# Mutating a minibinder against Cgi121

The target is the KEOPS complex subunit Cgi121 from Halobacteriales.

Target sequence: MKTVTGRVTIDGDDDLQSFLDSLRRVGTDHDVLVQAFDARYIAGSAHLESALAHAKRSMERGENVADDLAVEVLCYAAGRRQIDRAMELGLGTGEQSVIVLIDGEREAAAAEGVAELVSAGSVAPSEERLTDFFGITRAERAATTGTLTDLVLERVALLDVEK

Starting minibinder: MTEPERYLAKLKELVERARKIGAPDEEEYAKKYIRYVLGDPDLEIVRLAIERFDKIITAMEEALQ

Predicted complex (target, then binder):
């Protein structure tokens, strides 16, 4: 697995679709998984590594919610079985920070292709968005011996037992 | 006792403690981890969660004294 971070400016829905089509083309050209996320909702690379591993296992066992691995990764990354809720971690319109997950044998070359599609820039998770979206309470933050990332990883793993 | 069996016993204790103090959110969350342990768990996730639940429920119990 590799990740590419950066900034994009999406000017309307047609531009969003064009950008997503460009990512899809990189994926098909290199035979790799490509999935883009709003970087504010991603705790770090461990968050995506866990989501990918869980999604692959779910697909192998026939326990998947979605037919597409990219969508299944999105669901695990969000800790949500409802695809419309998981889509809140996806890209929208406007100026935004992105992290793009890339996975496959030719992921290094694909990562170079994806890097050409984004502008350079520092990205960081939003603690407010992480705590609000994943339902992480102040009591949990104060009581844990782990990090906020560890609490997000719990939400990813617990999707397996959601209803 | 195996490690998963020990964690399961601790989680059942935490469920009962949460029920006694009238903490339905904590009770339901601990029950979710029972289901997780009975599947294919990452035991480090379970250990961290048990430590967290014990601290939260202990603090609630002490506040009721």
């Amino acid at each position: 697995m590799k990740t590419v971070t950066g900034r994009v400016t999406i000017d309307g829905d047609d531009d969003l679709q064009s950008f997503l089509d460009s990512l899809r083309r990189v994926g098909t050209d290199h035979d790799v998984l490509v999935q883009a996320f709003d970087a504010r909702y991603i705790a770090g690379s461990a968050h995506l590594e866990s989501a990918l591993a869980h999604a692959k296992r779910s697909m192998e066992r026939g326990e998947n919610v979605a037919d597409d691995l990219a969508v299944e990764v999105l669901c695990y990354a969000a800790g949500r079985r409802q695809i419309d809720r998981a889509m809140e971690l996806g890209l929208g319109t406007g100026e935004q920070s992105v992290i793009v997950l890339i996975d496959g044998e030719r992921e290094a070359a694909a990562a170079e292709g994806v890097a050409e599609l984004v502008s350079a820039g520092s990205v960081a998770p939003s603690e407010e968005r992480l705590t609000d979206f994943f339902g992480i309470t102040r009591a949990e933050r104060a009581a844990t011996t782990g990090t906020l990332t560890d609490l997000v990883l719990e939400r990813v793993a617990l999707l397996d037992v959601e209803k | 006792m195996t490690e998963p069996e020990r964690y399961l016993a601790k989680l059942k204790e935490l469920v009962e403690r949460a029920r006694k103090i009238g903490a339905p959110d904590e009770e339901e969350y601990a029950k979710k981890y029972i289901r997780y342990v009975l599947g294919d768990p990452d035991l480090e996730i379970v250990r961290l969660a048990i430590e967290r639940f014990d601290k939260i429920i202990t603090a609630m119990e002490e506040a009721l004294q």

All structures and binding outcomes here were predicted by computer, and none was measured.

## 1. M60K

The binder's M60, on helix 3, had no steady contact with the target. M60K left the binder's predicted hold about as it was in the starting design, which remained the current lead.

Lysine found no partner either, which probably explains the indifference. Elsewhere, the binder's Y29 lost its hydrogen bond to the target's R155, at no evident cost.

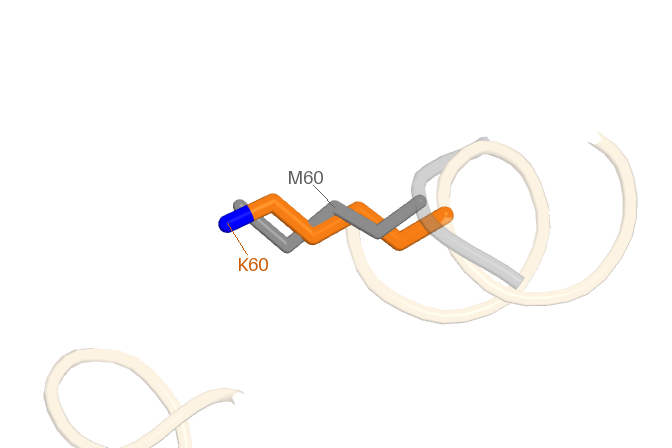
M60K, with no target residue near enough to draw; close-ups show old side chains in gray, new ones in orange and target residues in blue. Each close-up shows one of several predicted models, with close polar atoms joined by dashes; the text goes by what most predictions agree on, which may be fewer bonds.

## 2. E51Y/R52N/I56F

These mutations all fell on binder helix 3. E51 hydrogen-bonded to the target's T145, R52 formed salt bridges with its E140 and E154, and I56 rested against its A139, E140 and A143. The prediction was that this variant, if tested, would finish far behind the current lead.

No reliable bound pose emerged. Removing a positive charge from between glutamates while adding bulky rings nearby could have disrupted the fit, but no single mutation could be blamed.

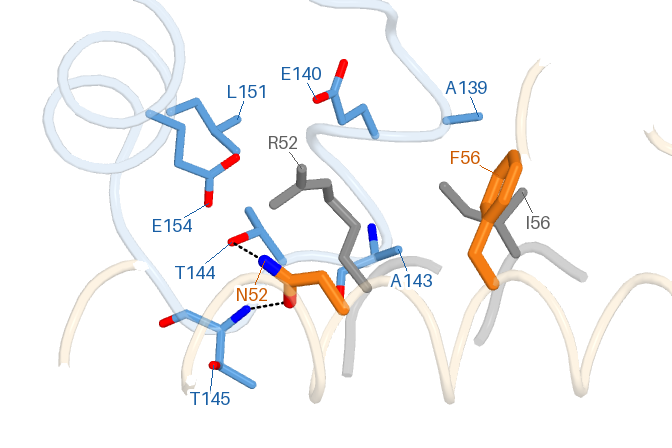
R52N and I56F from this variant, with target residues including A139, E140, A143 and E154.

## 3. R52K

Besides its salt bridges, the binder's R52 lay against the target's A143, T144 and L151, close to the like charge of R155. Predicted affinity increased with R52K, and this variant became the current lead.

Lysine kept the bridges to E140 and E154 and stayed near R155, but no longer touched L151. The binder's D40 gained packing against the target's R57, while its Y29 lost the hydrogen bond to R155. Lysine's smaller charged tip may suit this crowded spot better than arginine's broad one.

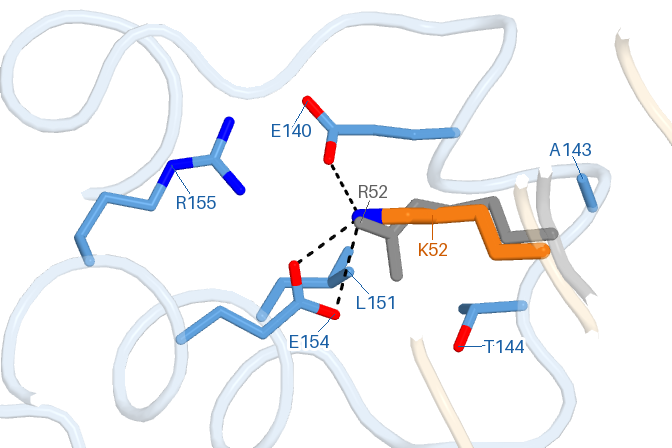
R52K beside the target's E140, A143, T144, L151, E154 and R155.

## 4. K32Y

On binder helix 2, K32 lay across the target's L158 and V161 and formed a salt bridge with E162. The K32Y variant was predicted to lose affinity relative to the current lead.

Tyrosine touched V161 and E162 but gave up L158 and the salt bridge, and the binder's Y36 also slipped off L158. Lysine probably does double duty here, covering a hydrophobic surface with its carbon chain while its tip reaches the glutamate.

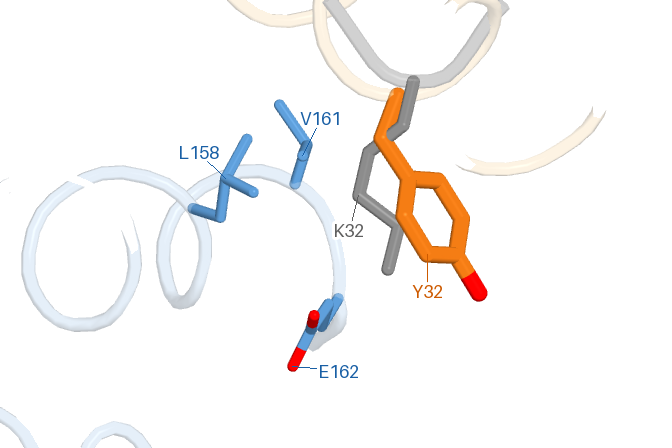
K32Y with the target's L158, V161 and E162.

## 5. Y36A/E51Y/K55W

The binder's Y36, on helix 2, covered the target's A157 and L158. On helix 3, E51 hydrogen-bonded to the target's T145, and K55 to the backbone of its A143. Together, the mutations left the modelled hold far looser than the current lead's.

The complex could not be placed with confidence. Stripping hydrophobic cover from one helix while adding large rings to the other might have spoiled the fit, though the effects could not be separated.

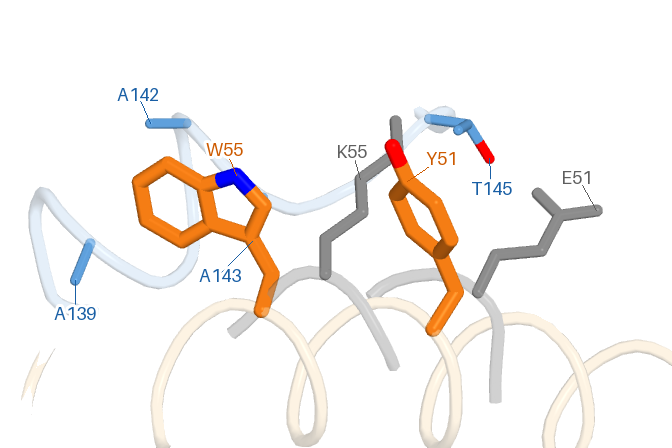
K55W and E51Y from this variant, near the target's A139, A142, A143 and T145.

## 6. K52Q

The binder's K52 bridged the target's E140 and E154. In a test, K52Q would be expected to fall far behind the current lead.

Glutamine still touched the target's A143 and T144 and hydrogen-bonded to T144 and E154, but the salt bridges were gone. The binder's K32 also came away from the target's L158 and V161. Since arginine and lysine both did better, the position most likely needs a positive charge, for which neutral hydrogen bonds are a poor substitute.

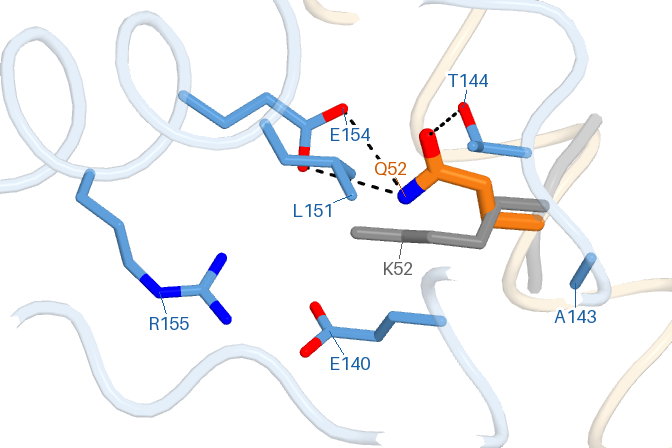
K52Q among target residues including E140, T144 and E154.

## 7. Y33F/D40N/I56F

On binder helix 2, Y33 hydrogen-bonded to the target's E154 and leaned on L158. The binder's loop residue D40 paired with the target's R57 and R61, and its I56 sat against A139, E140 and A143. Computed affinity decreased relative to the current lead.

F33 packed against E154 and L158, and F56 kept the isoleucine's neighbors, but N40 only grazed the arginines. The binder's Y29 picked up a hydrogen bond to E154 and contact with L158. Losing the charge at position 40 was a plausible cause of the decline, but was never tested alone.

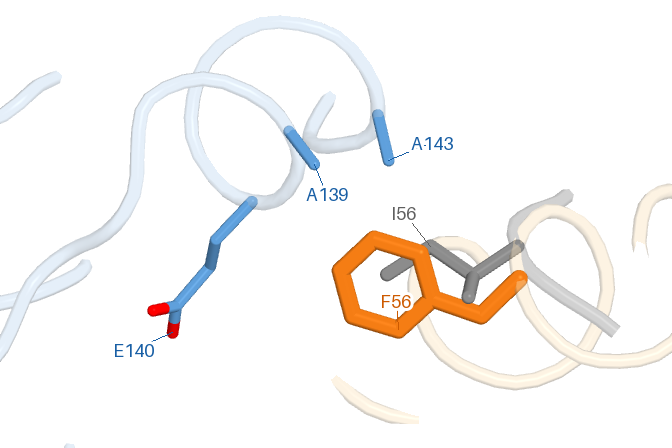
I56F from this variant, against the target's A139, E140 and A143.

## 8. K32E/Y33D/Y36L

All three binder residues touched the target's L158 from helix 2. K32 also paired with its E162, Y33 hydrogen-bonded to E154, and Y36 covered A157. The variant was predicted to lose a great deal of affinity.

L36 maintained the packing on A157 and L158. However, E32 had no salt bridge and hardly reached L158 or V161, while D33 put a negative charge beside E154. Bringing acids to an already acidic stretch of the target probably hurt, although no mutation's share was isolated.

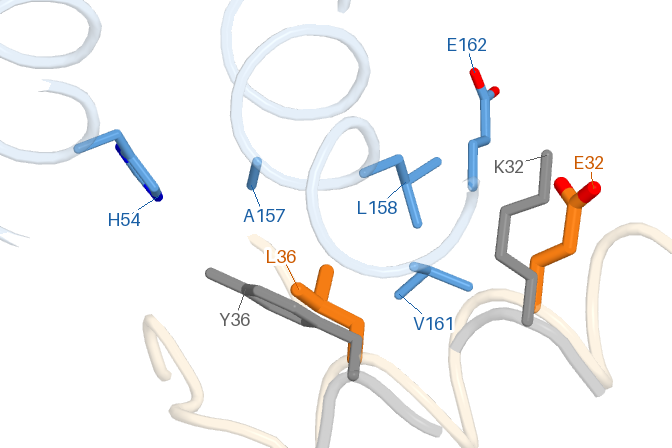
Y36L and K32E from this variant, with target residues including A157, L158, V161 and E162.

## 9. A49P

The binder's A49, within helix 3, only brushed the target's E154. A49P left the predicted grip far weaker than that of the current lead.

There was no trustworthy pose to inspect. Proline lacks the backbone hydrogen that a helix needs for its regular bonding, so it may have distorted the helix that presents K52 to the target.

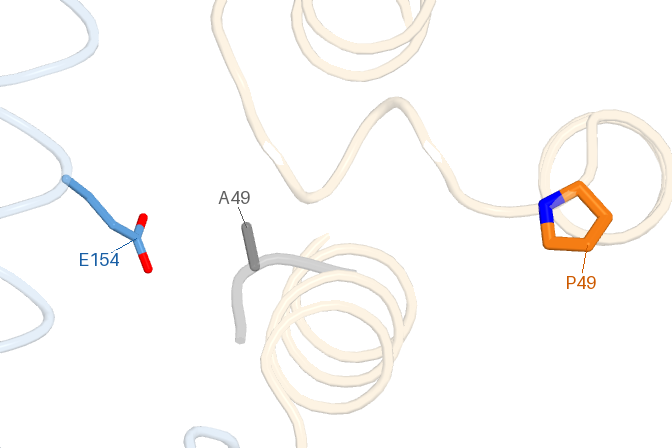
A49P near the target's E154, with the variant laid onto the earlier design's pose.

## 10. K32A

This variant returned to the binder's K32, which spanned the target's L158, V161 and E162. If tested, K32A would be expected to trail the current lead.

Alanine scarcely reached L158 and V161 and could not pair with E162. With both a small and a bulky neutral replacement faring worse, lysine's combination of reach and charge looked like the useful feature.

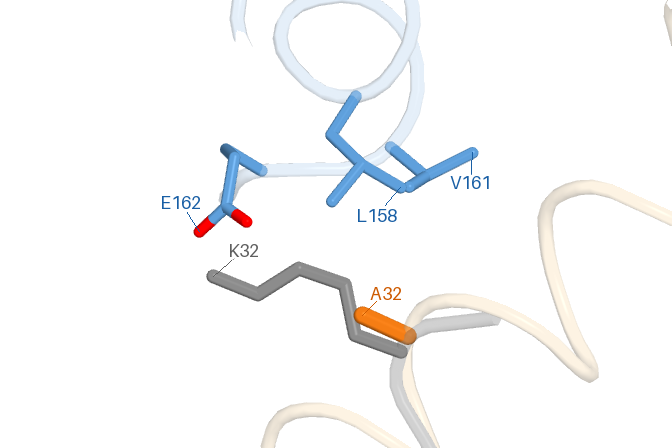
K32A facing the target's L158, V161 and E162.

## 11. Y36V

The binder's Y36 rested on the target's A157 and L158. With Y36V, predicted affinity was roughly maintained, and the current lead was kept.

Valine touched the target's V161 instead. Meanwhile, the binder's Y29 gained contact with L158, and its I45 with D150 and L153. These shifts may have compensated for the missing ring, suggesting that a smaller hydrophobic residue can serve here.

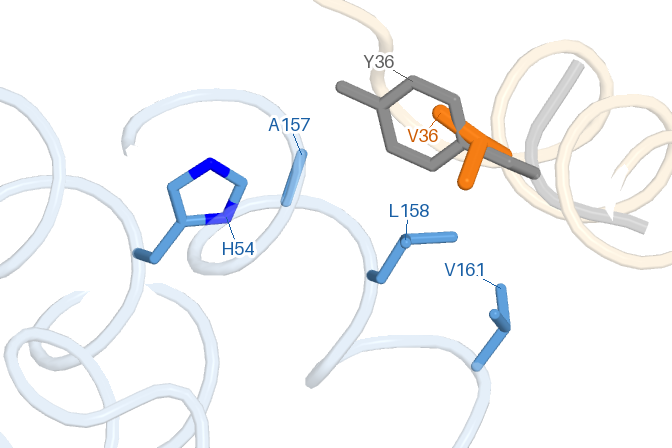
Y36V with the target's H54, A157, L158 and V161.

## 12. D40E

From its loop, the binder's D40 formed salt bridges with the target's R57 and R61 and also packed against R57. The D40E variant was predicted to keep about the same affinity as the current lead, and was not adopted.

Glutamate preserved the bridges, though not the packing. The flexible arginines could apparently accommodate either acid, so charge probably mattered more than length.

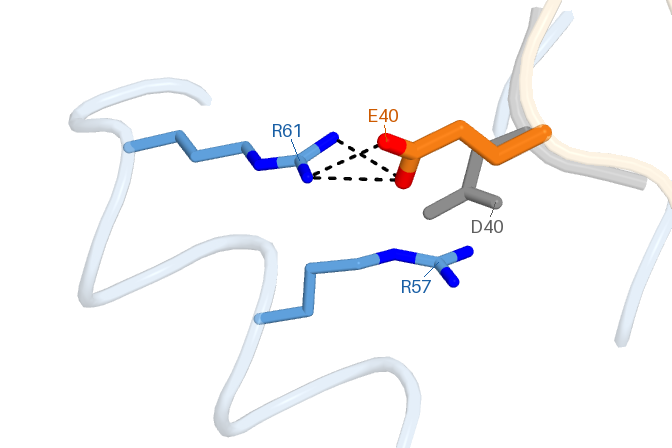
D40E beside the target's R57 and R61.

## 13. K55V

The binder's K55 lay against the target's A143 and hydrogen-bonded to its backbone. K55V left the computed hold essentially unchanged, and the current lead stood.

Valine retained the contact with A143 without the hydrogen bond. That bond seemed to add little, perhaps because water can satisfy an exposed backbone oxygen just as well.

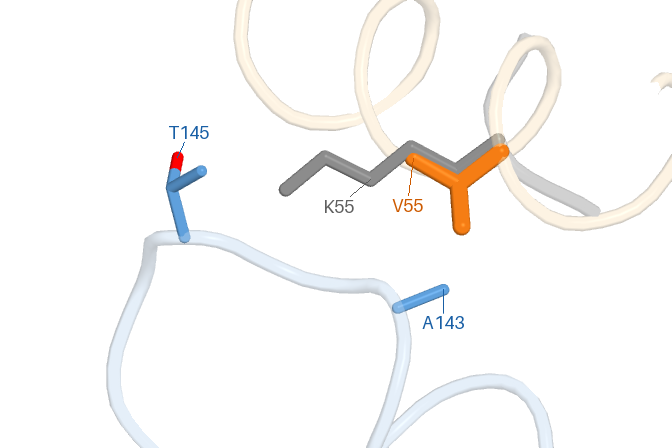
K55V near the target's A143 and T145.

## 14. E51M

The binder's E51 made a hydrogen bond to T145, in a target loop. The prediction put E51M about level with the current lead, so it was not carried forward.

Methionine packed against T145 instead. Threonine offers both a hydroxyl and a methyl group, which may be why a polar partner and a greasy one served about equally well.

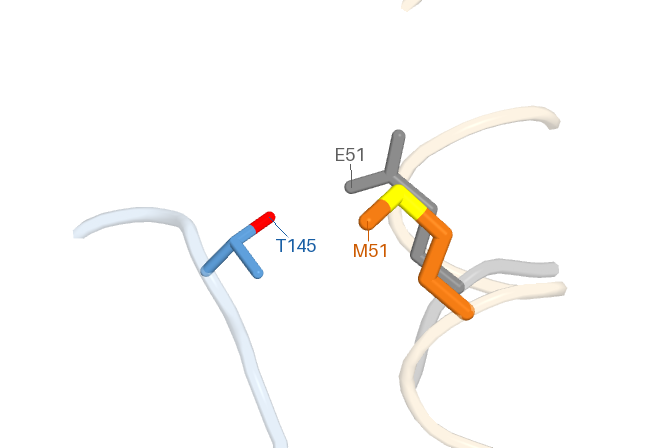
E51M next to the target's T145.

## 15. K20E/A30L/M60K

The binder's K20, A30 and M60 sat on helices 1, 2 and 3 respectively, and none touched the target consistently. Predicted affinity increased, and the variant became the current lead, adding all three mutations to R52K.

The new side chains made no steady target contacts either. The binder's Y29 gained the target's L158, while its K32 lost packing on L158 and V161, and its D40 on R57. These contacts did not explain the improvement. Leucine might have firmed up the fold, or the charge changes might have helped. M60K alone had made little difference earlier, but no individual mutation could be credited.

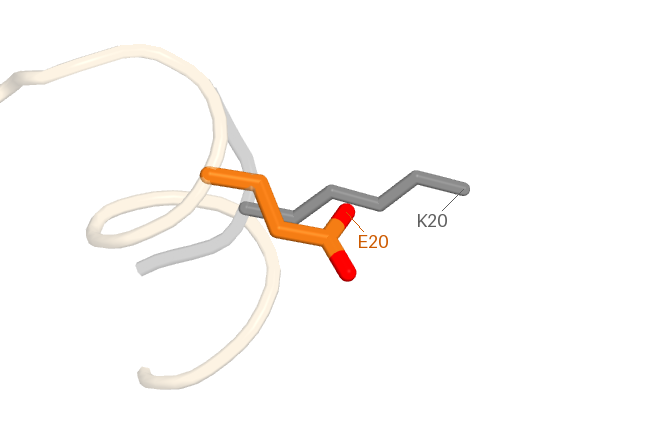
K20E from this variant, with no target residue close enough to be shown.

## 16. V46I

The binder's V46, on helix 3, had no lasting contact with the target. The V46I variant was expected to retain roughly the current lead's affinity, and was set aside.

Isoleucine also stayed clear of the target. An extra carbon away from the interface presumably had little to act on.

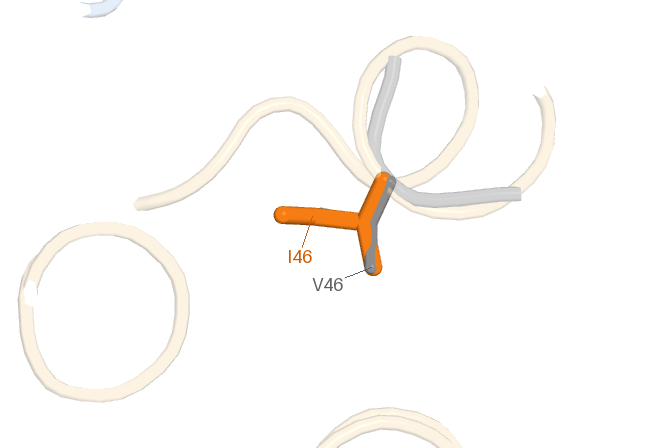
V46I, with no target residue within drawing range.

## 17. Y33L

The binder's Y33 hydrogen-bonded to the target's E154 and packed against L158. Y33L tightened the modelled hold, and this variant became the current lead.

Leucine kept the L158 contact and gave up the hydrogen bond. The binder's Y29 now bonded to E154 and packed against it, while its K32 regained L158. A compact hydrophobic residue may have let these neighbors settle more closely. Y29 had also reached E154 in the variant containing Y33F, which fared worse but carried other mutations, so that bond was no guarantee of improvement.

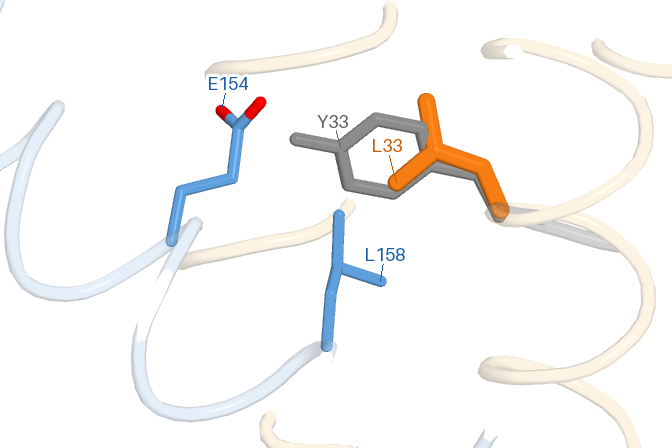
Y33L with the target's E154 and L158.

## 18. Y36R

In the current lead, the binder's Y36 covered the target's A157, L158 and V161. Y36R would be expected to come out behind in a test, so tyrosine stayed.

Arginine kept those contacts and added a hydrogen bond to the backbone of A157, but brought its positive charge near the target's R57. The binder's K32 also lost its packing on L158 and V161. Since neutral valine had been tolerated in an earlier design, charge repulsion was a likelier cause than loss of the ring.

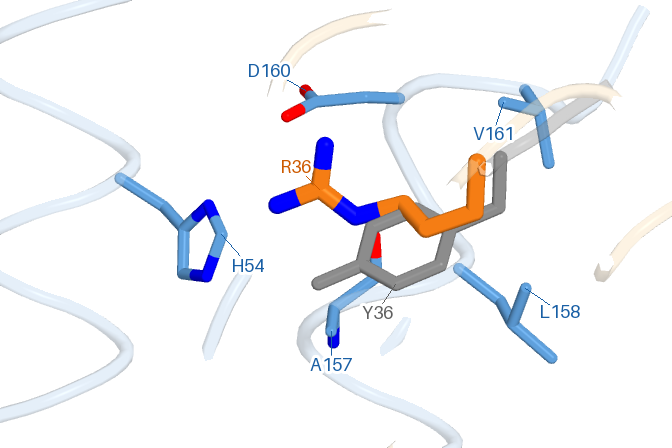
Y36R among target residues including A157, L158 and V161.

## What Cgi121 wants from a binder

The best design overall was variant 17, carrying K20E/A30L/Y33L/R52K/M60K. It was predicted to bind far better than the starting design, with a confidently modelled interface.

Final sequence: MTEPERYLAKLKELVERAREIGAPDEEEYLKKLIRYVLGDPDLEIVRLAIEKFDKIITAKEEALQ

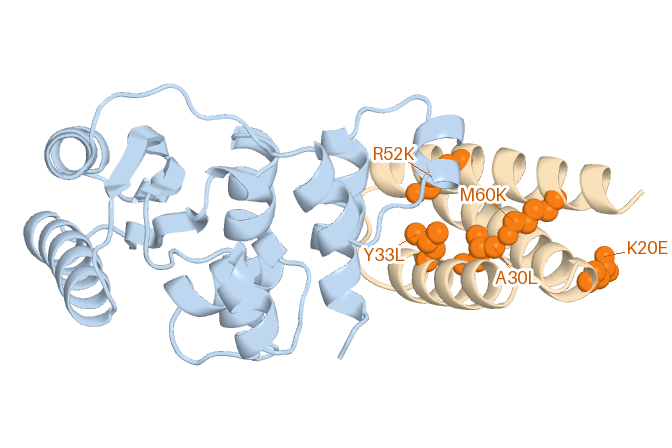
The final complex, with the target in pale blue, the binder in pale orange and side chains that differ from the start as orange spheres.

The predictions favor a positive charge at binder position 52, between the target's E140 and E154, with lysine preferred to arginine. They also favor lysine at 32, reaching the target's E162, and accept either aspartate or glutamate at 40, facing its R57 and R61.

Between these charged sites, the target's A157, L158 and V161 appear to want hydrophobic cover. The models prefer leucine to tyrosine at binder position 33, with Y29 bonding to the target's E154 and R155, and accept tyrosine or valine at 36. On helix 3, the binder's I56 covers the target's A139 and A143, though it was never varied alone. Positions 51 and 55 tolerated methionine and valine in place of their hydrogen-bonding residues.

The predictions argue against neutral replacements at 32 or 52, arginine at 36 and proline at 49. More tentatively, because the evidence came from combined mutations, they discourage acids at 32 and 33, removing the charge at 40, and adding aromatic bulk at 51, 55 or 56.